# Designing a minibinder against a DUF465 protein

The target is a small DUF465 domain-containing protein from a Gammaproteobacteria bacterium. Its binding site is largely helical, with hydrophobic side chains bordered by polar and charged ones.

Target sequence: MFEKDQDTVDLLLSESDTFRRLYDKHIVLKSRVKDANGGVISMDPLALEKLKKEKLSLKDQMVVMIKNYHLSHA

The starting binder has 85 residues and meets the site through its helices 1 and 4.

Starting sequence: SDEDEFSDAAGKIFRRLRDEYKASGGKMSNEEFVVKARRIIDETVEEMGVSEEVAEKLYRLLRKIEEKGMSIAEIFIAFLLIAIQ

Predicted complex (target, then binder):
């Protein structure tokens, strides 16, 4: 494994506390949005929109971290 | 939806690959990792009962992994990006 590949793998394996927290929170929000969209739970439409925006923000932050470690593309 | 199902499947595959890689102590070769990726995809498709469209997308990705010589990092990235979309 090349040196930069190993740094990227370590990031993705959640060896970074920052990345791990982003990933874990994103998974929780994704599940809540899925349940609300599927009618499993009832949620105010404005609250659901806020969760969707927060989920997107977490994804954007993770994508930036991945790009900084490995990816140089959009 | 098929997009949600694809994302959920990718997330499950990513986590299982992560667990297998960690269990190896980071000592797994690319060839070994690709073999495990194939097995985990097969298991995930069967266990989740994903739609034909989602299965086709997953196997198209697997074909790319096997034929193009993707690195372990690239394989992880591919599944992670789908999982967090």
């Amino acid at each position: 494994m090349f040196e930069k590949d190993q740094d990227t793998v370590d990031l993705l394996l959640s060896e970074s506390d920052t990345f791990r927290r982003l990933y874990d929170k994103h998974i929780v929000l994704k599940s809540r949005v899925k349940d609300a969209n599927g009618g499993v739970i009832s949620m105010d439409p404005l609250a659901l929109e806020k969760l969707k925006k927060e989920k997107l923000s977490l994804k954007d932050q993770m994508v930036v971290m991945i790009k900084n470690y490995h990816l140089s593309h959009a | 939806s098929d997009e949600d199902e694809f994302s959920d499947a990718a997330g499950k595959i990513f986590r299982r690959l992560r667990d297998e890689y960690k269990a190896s102590g980071g000592k797994m070769s690319n060839e070994e990792f690709v073999v495990k990726a194939r097995r985990i995809i097969d298991e995930t498709v069967e266990e989740m009962g994903v739609s034909e469209e989602v299965a086709e997308k997953l196997y198209r990705l697997l074909r790319k992994i096997e034929e193009k010589g993707m690195s372990i990092a690239e394989i992880f990235i591919a599944f992670l990006l789908i999982a967090i979309q």

All structures and outcomes here come from computation, not from measured affinities. Each candidate is built from and compared with the baseline, the best design up to that point. Substitutions are always in the binder, and target residues are identified as such.

## Helix 4 and its neighbours

The first candidate has tryptophan in place of Leu80. Its predicted affinity comes out far behind the baseline's. Leu80 rests against target Phe19 and Tyr23, and with tryptophan no reliable complex is modelled. The double ring is probably too bulky for this spot.

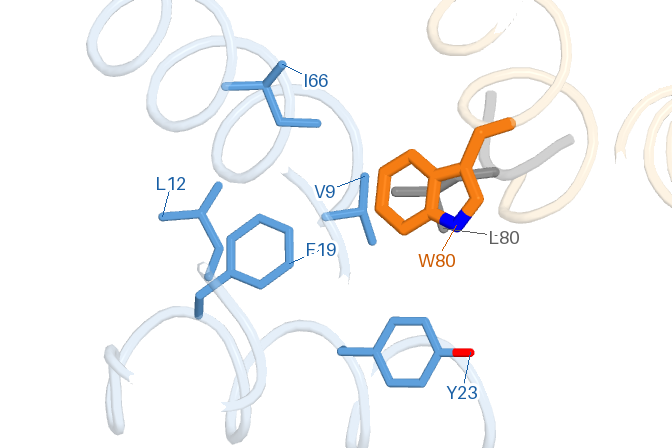
Tryptophan in place of Leu80 near target Phe19 and Tyr23, with the old side chain gray, the new one orange and target residues blue. These views use one predicted model apiece and draw its polar contacts as dashes; only those that persist from model to model count as bonds in the text.

With tyrosine in place of Ile77, the model strongly disfavors complex formation relative to the baseline. Isoleucine touches target Thr8, Leu12, Ile66 and His70, while tyrosine keeps only Ile66. Binder Tyr21 gains a hydrogen bond to target Gln6, but binder Phe14 loses target Leu12. A flat ring seems to fit less well than a compact branched chain.

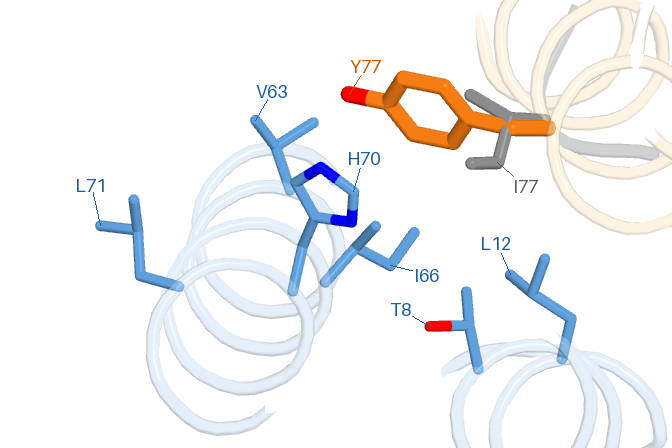
Tyrosine in place of Ile77, with target Thr8, Leu12, Ile66 and His70.

Next come glycine in place of Ser7, isoleucine in place of Ala73, leucine in place of Ile77 and glutamate in place of Gln85. On this prediction, they would make binding much weaker. No dependable arrangement emerges. Glycine removes the hydroxyl that could bond to target Lys30, and positions 73 and 77 both change shape beside target Thr8, but their effects cannot be separated.

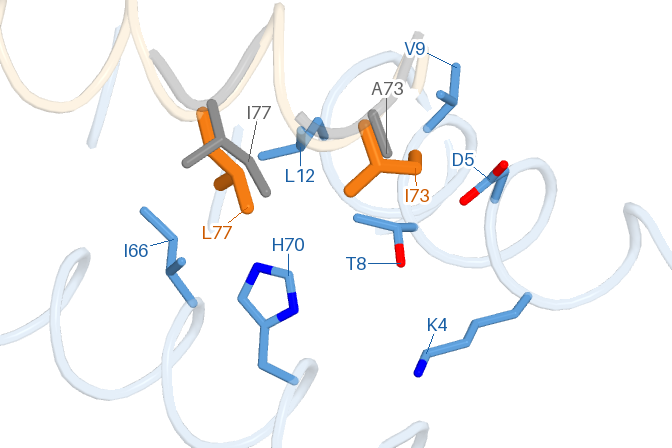
Isoleucine in place of Ala73 and leucine in place of Ile77, near target Asp5, Thr8 and Ile66.

Another candidate carries leucine in place of Phe14, threonine in place of Ser71, proline in place of Ile72 and glutamine in place of Phe76. Its predicted interface is much worse than the baseline's. The binder shifts, position 76 loses target Leu12 and Leu13, position 72 loses target Met1, and Leu14 only grazes the surface. Binder Tyr21 also leaves target Val9 and Leu13. The overall loss of hydrophobic contact is a plausible cause.

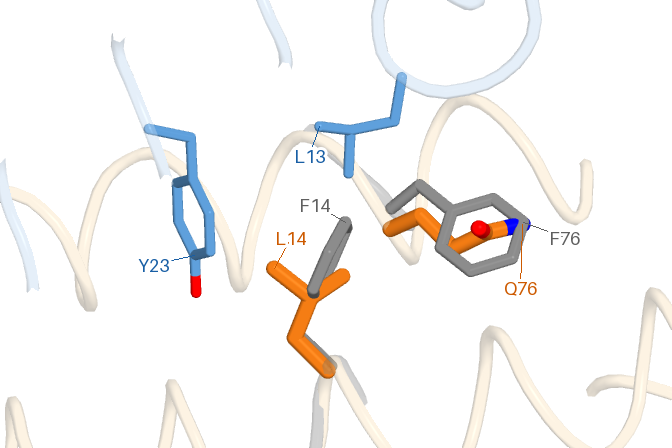
Glutamine in place of Phe76 and leucine in place of Phe14 near target Leu13 and Tyr23, with the old binder laid onto the new pose.

With leucine in place of Lys22, glycine in place of Ala73, tyrosine in place of Leu80 and methionine in place of Leu81, computed affinity falls far behind the baseline's. The model cannot place this binder with confidence. Leucine cannot make Lys22's hydrogen bond to the backbone of target Leu13, glycine may loosen helix 4, and position 80 again receives a large ring. Any of these could contribute.

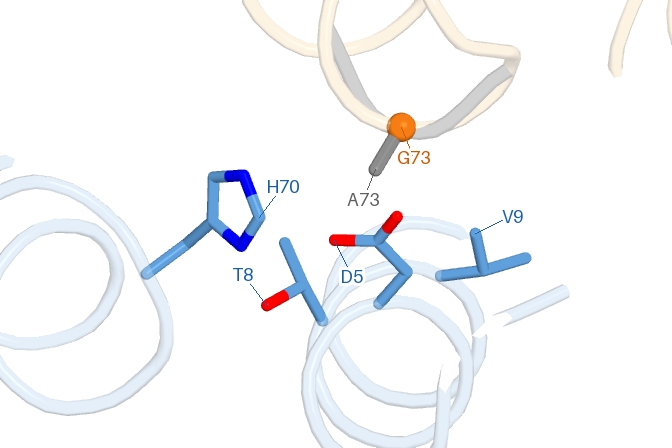
Glycine in place of Ala73, overlaid on the baseline pose near target Asp5, Thr8 and Val9.

Relative to the baseline, histidine in place of Ile84 is predicted to disfavor the complex strongly. Ile84 lies against target His26, Lys59 and Met62 and makes a backbone hydrogen bond to that histidine. The candidate has no convincing bound structure, suggesting that a polar ring is a poor substitute for this aliphatic contact.

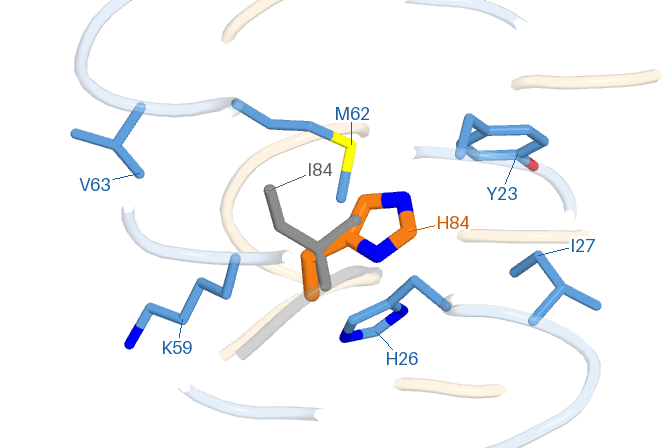
Histidine in place of Ile84, overlaid on the baseline pose near target His26, Lys59 and Met62.

The next candidate combines leucine in place of Phe14, proline in place of Arg15, methionine in place of Lys22 and glutamate in place of Ile84. The prediction is for much weaker binding. Again the complex is unresolved. Proline gives up Arg15's hydrogen bond to target Tyr23 and may kink helix 1, while glutamate brings a charge beside target Met62. Neither effect is isolated.

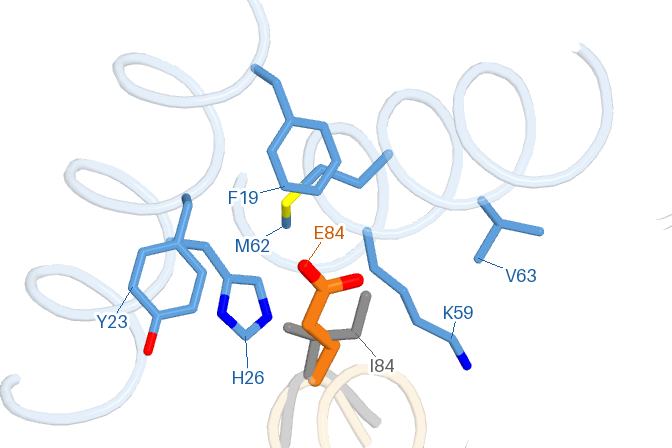
Glutamate in place of Ile84, overlaid on the baseline pose near target His26, Lys59 and Met62.

Glutamine in place of Ile77 gives a modelled interface far worse than the baseline's. Like tyrosine, it retains only target Ile66, and the same hydrogen bond appears between binder Tyr21 and target Gln6. Since glutamine is much slimmer than tyrosine, bulk alone is unlikely to explain both results. Hydrophobic character and shape probably both matter.

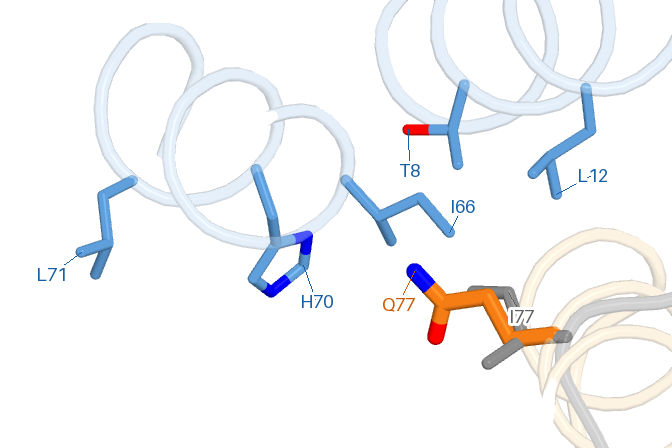
Glutamine in place of Ile77, with target Thr8, Leu12, Ile66 and His70.

## The region around target Thr8

With valine in place of Lys12, arginine in place of Tyr21, arginine in place of Lys22 and serine in place of Ala73, predicted affinity trails the baseline's by a wide margin. In the baseline, binder Tyr21 and Lys22 both touch target Leu13, and Ala73 touches target Asp5 and Thr8. The candidate has no trustworthy pose, so contacts cannot show which substitution matters.

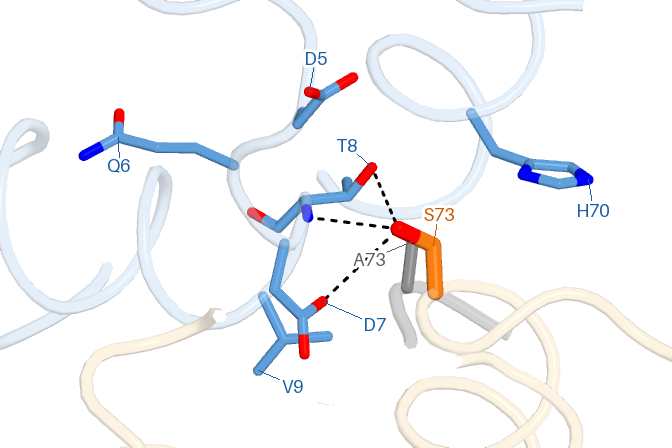
Serine in place of Ala73, near target Asp5, Thr8 and Val9.

Threonine in place of Ser71 seems, in the model, to leave complex formation about unaffected. Either residue only brushes target Asp5, as suits a peripheral loop position. Binder Lys22 gains a salt bridge to target Glu15, while binder Phe14 loses target Tyr23. The starting design remains the baseline.

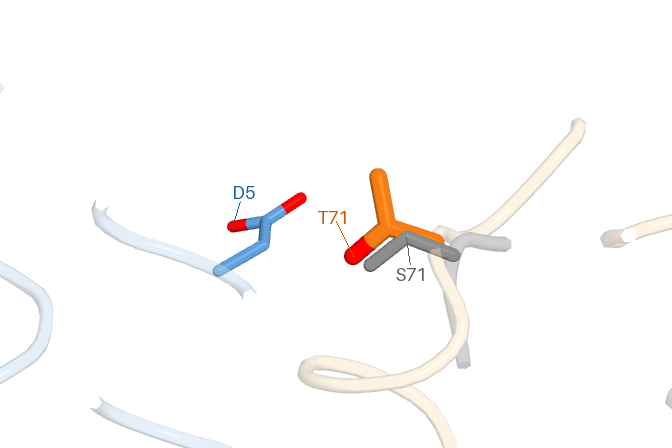
Threonine in place of Ser71, beside target Asp5.

The following candidate has leucine in place of Phe14, arginine in place of Tyr21, asparagine in place of Ala73 and valine in place of Ala83. On this prediction, they would make binding stronger, and all four pass into the baseline. The binder shifts on the target. Asn73 hydrogen-bonds to target His70 and to both the side chain and backbone of target Thr8, which alanine's methyl group cannot do. Arg21 trades packing against target Val9 and Leu13 for a salt bridge to target Asp7. Val83 adds contact with target Tyr23, while Leu14 barely reaches the target.

Elsewhere, binder Arg18 pairs with target Asp10, though binder Asp8 loses its salt bridges to target Lys30 and Lys34, and binder Lys22 loses its hydrogen bond. The new polar contacts plausibly help, but no single substitution can take the credit. Leu14 and Arg21 also appear in candidates that fare much worse, so their context may matter.

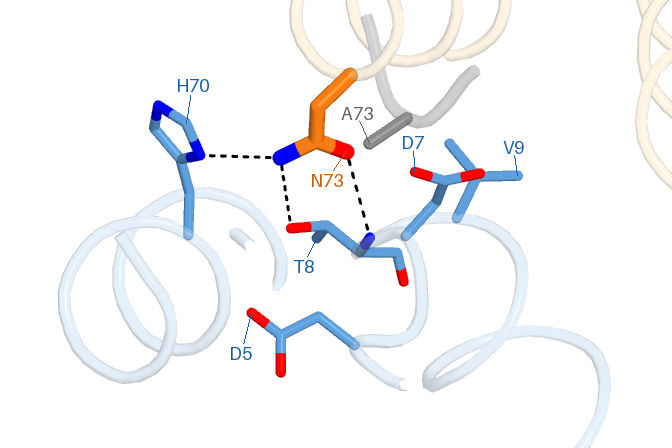
Asparagine in place of Ala73, with target Asp7, Thr8, Val9 and His70.

## Helix 1 and the charged rim

The next candidate puts asparagine in place of Asp4, leucine in place of Ser7, threonine in place of Asp8 and glutamate in place of Arg18. Its predicted interface is far worse than the new baseline's. No reliable complex forms in the model. The set removes two negative charges near target Lys34 and the hydrogen bond to target Lys30, and turns the partner of target Asp10 into a like charge. Lost charge complementarity is a reasonable explanation for the group.

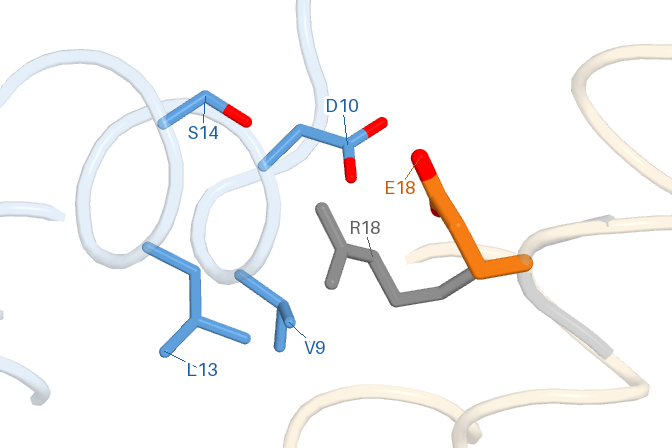
Glutamate in place of Arg18, overlaid on the baseline pose near target Val9, Asp10, Leu13 and Ser14.

## Along the face of helix 4

With tryptophan in place of Phe76, computed affinity comes out far behind the baseline's. Since the shift, Phe76 lies against target Asp7 and Val9. Tryptophan yields no credible pose, perhaps because there is too little room for a larger ring.

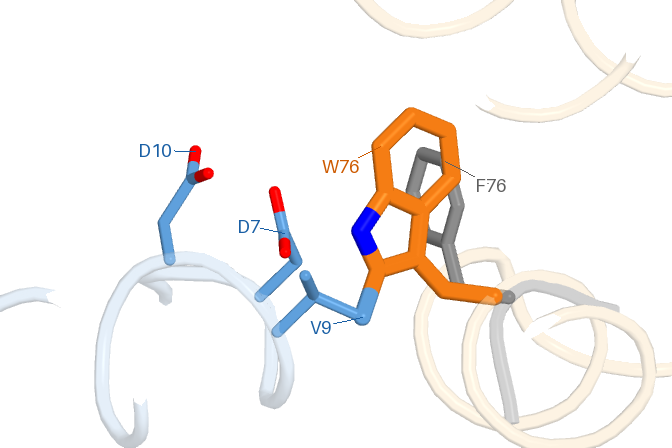
Tryptophan in place of Phe76, near target Asp7, Val9 and Asp10.

Relative to the baseline, leucine in place of Phe76 is predicted to favor complex formation, and it is carried forward. Leucine keeps both target Asp7 and Val9. Binder Arg18 now also touches target Val9, while binder Arg21 stops packing against target Asp7 but retains the salt bridge. Together with the tryptophan result, this suggests that a smaller hydrophobic side chain lets the surfaces settle more comfortably.

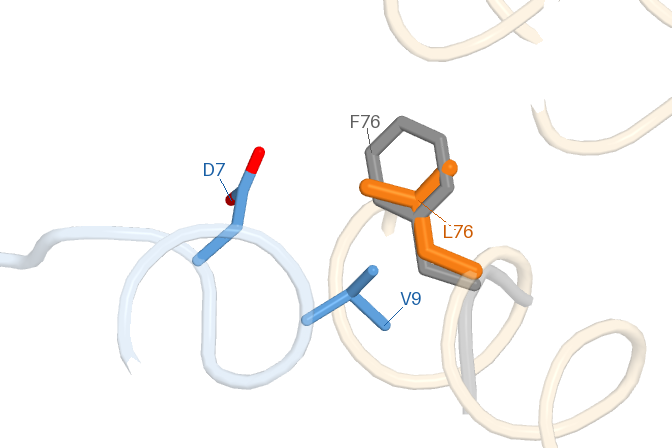
Leucine in place of Phe76, with target Asp7 and Val9.

Alanine in place of Ile77 is expected to make binding much weaker. Isoleucine spans target Thr8, Ile66 and His70, whereas alanine only skims target Val9 and Ile66. Binder Asn73 also loses hydrogen bonds to target Thr8 and His70, and binder Ile84 loses target Lys59. Ile77 appears both to fill space and to hold its neighbours in position.

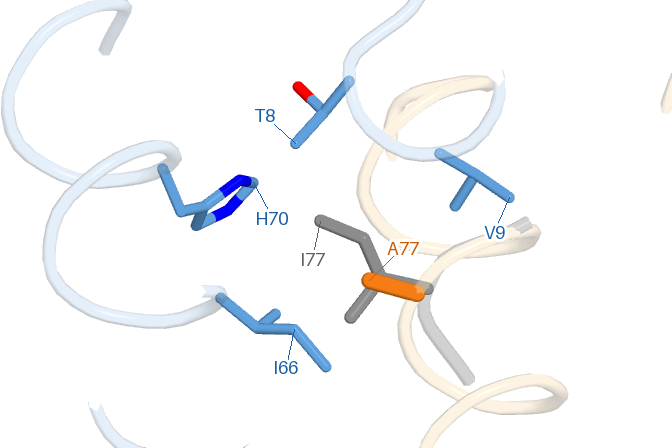
Alanine in place of Ile77, with target Thr8, Val9, Ile66 and His70.

Another candidate has aspartate in place of Lys27, alanine in place of Glu74, proline in place of Val83 and methionine in place of Gln85. Its modelled interface is much worse than the baseline's. Positions 83 and 80 both lose target Tyr23, and position 27 stays out of contact. There are gains too: Pro83 makes a backbone hydrogen bond to target Lys30, Met85 rests against target Lys59, and binder Asp4 pairs with target Lys34. Proline may distort the end of helix 4, though this is not tested alone.

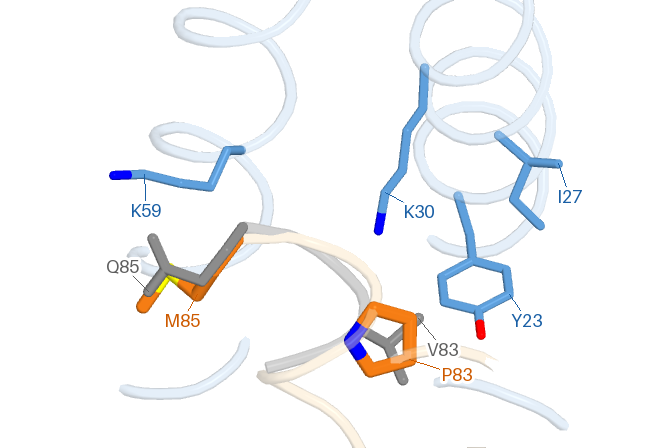
Proline in place of Val83 and methionine in place of Gln85, near target Tyr23, Lys30 and Lys59.

With glutamate in place of Asp4, isoleucine in place of Glu74, phenylalanine in place of Ile77 and glutamine in place of Leu80, predicted affinity lands far behind the baseline's. The model finds no settled complex. Baseline Leu80 now contacts target Val9, Phe19, Tyr23 and Ile66, a largely nonpolar setting that probably suits glutamine poorly. The ring at position 77 may add to the cost.

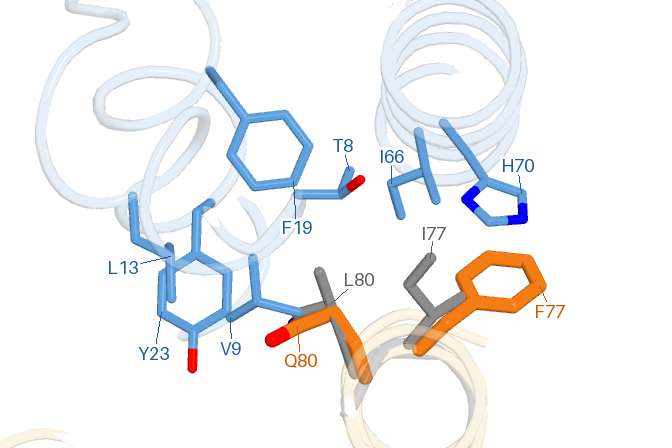
Phenylalanine in place of Ile77 and glutamine in place of Leu80, overlaid on the baseline pose near target Thr8, Phe19, Tyr23 and Ile66.

## The whole interface

The best design carries Leu14, Arg21, Asn73, Leu76 and Val83. Its predicted binding is far better than the starting design's, and its interface is modelled with confidence.

Final sequence: SDEDEFSDAAGKILRRLRDERKASGGKMSNEEFVVKARRIIDETVEEMGVSEEVAEKLYRLLRKIEEKGMSINEILIAFLLIVIQ

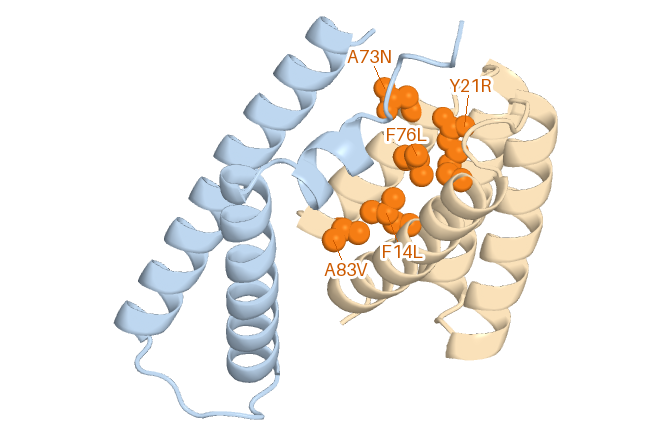
The final complex, with the target pale blue, the binder pale orange and the side chains that differ from the start shown as orange spheres.

The predictions favor a row of medium-sized aliphatic side chains on binder helix 4. Leu76 meets target Asp7 and Val9, and Ile77 meets target Thr8, Ile66 and His70. Leu80 covers target Val9, Phe19, Tyr23 and Ile66, while Ile84 lies against target Tyr23, Lys59 and Met62. These four positions have support from single substitutions.

Around that row, the favored design supplies matching partners, although their individual contributions are untested. Asn73 hydrogen-bonds to target Thr8 and His70, and Val83 adds to the cover of target Tyr23. On binder helix 1, Arg18 and Arg21 pair with target Asp10 and Asp7, Ser7 bonds to target Lys30, and Asp8 again pairs with target Lys34.

The predictions argue against tryptophan at binder positions 76 and 80, tyrosine, glutamine or alanine at 77, and histidine at 84. With less certainty, because the evidence comes from combined substitutions, they also discourage prolines in the contacting helices and the removal or reversal of the charges on helix 1 that face the target.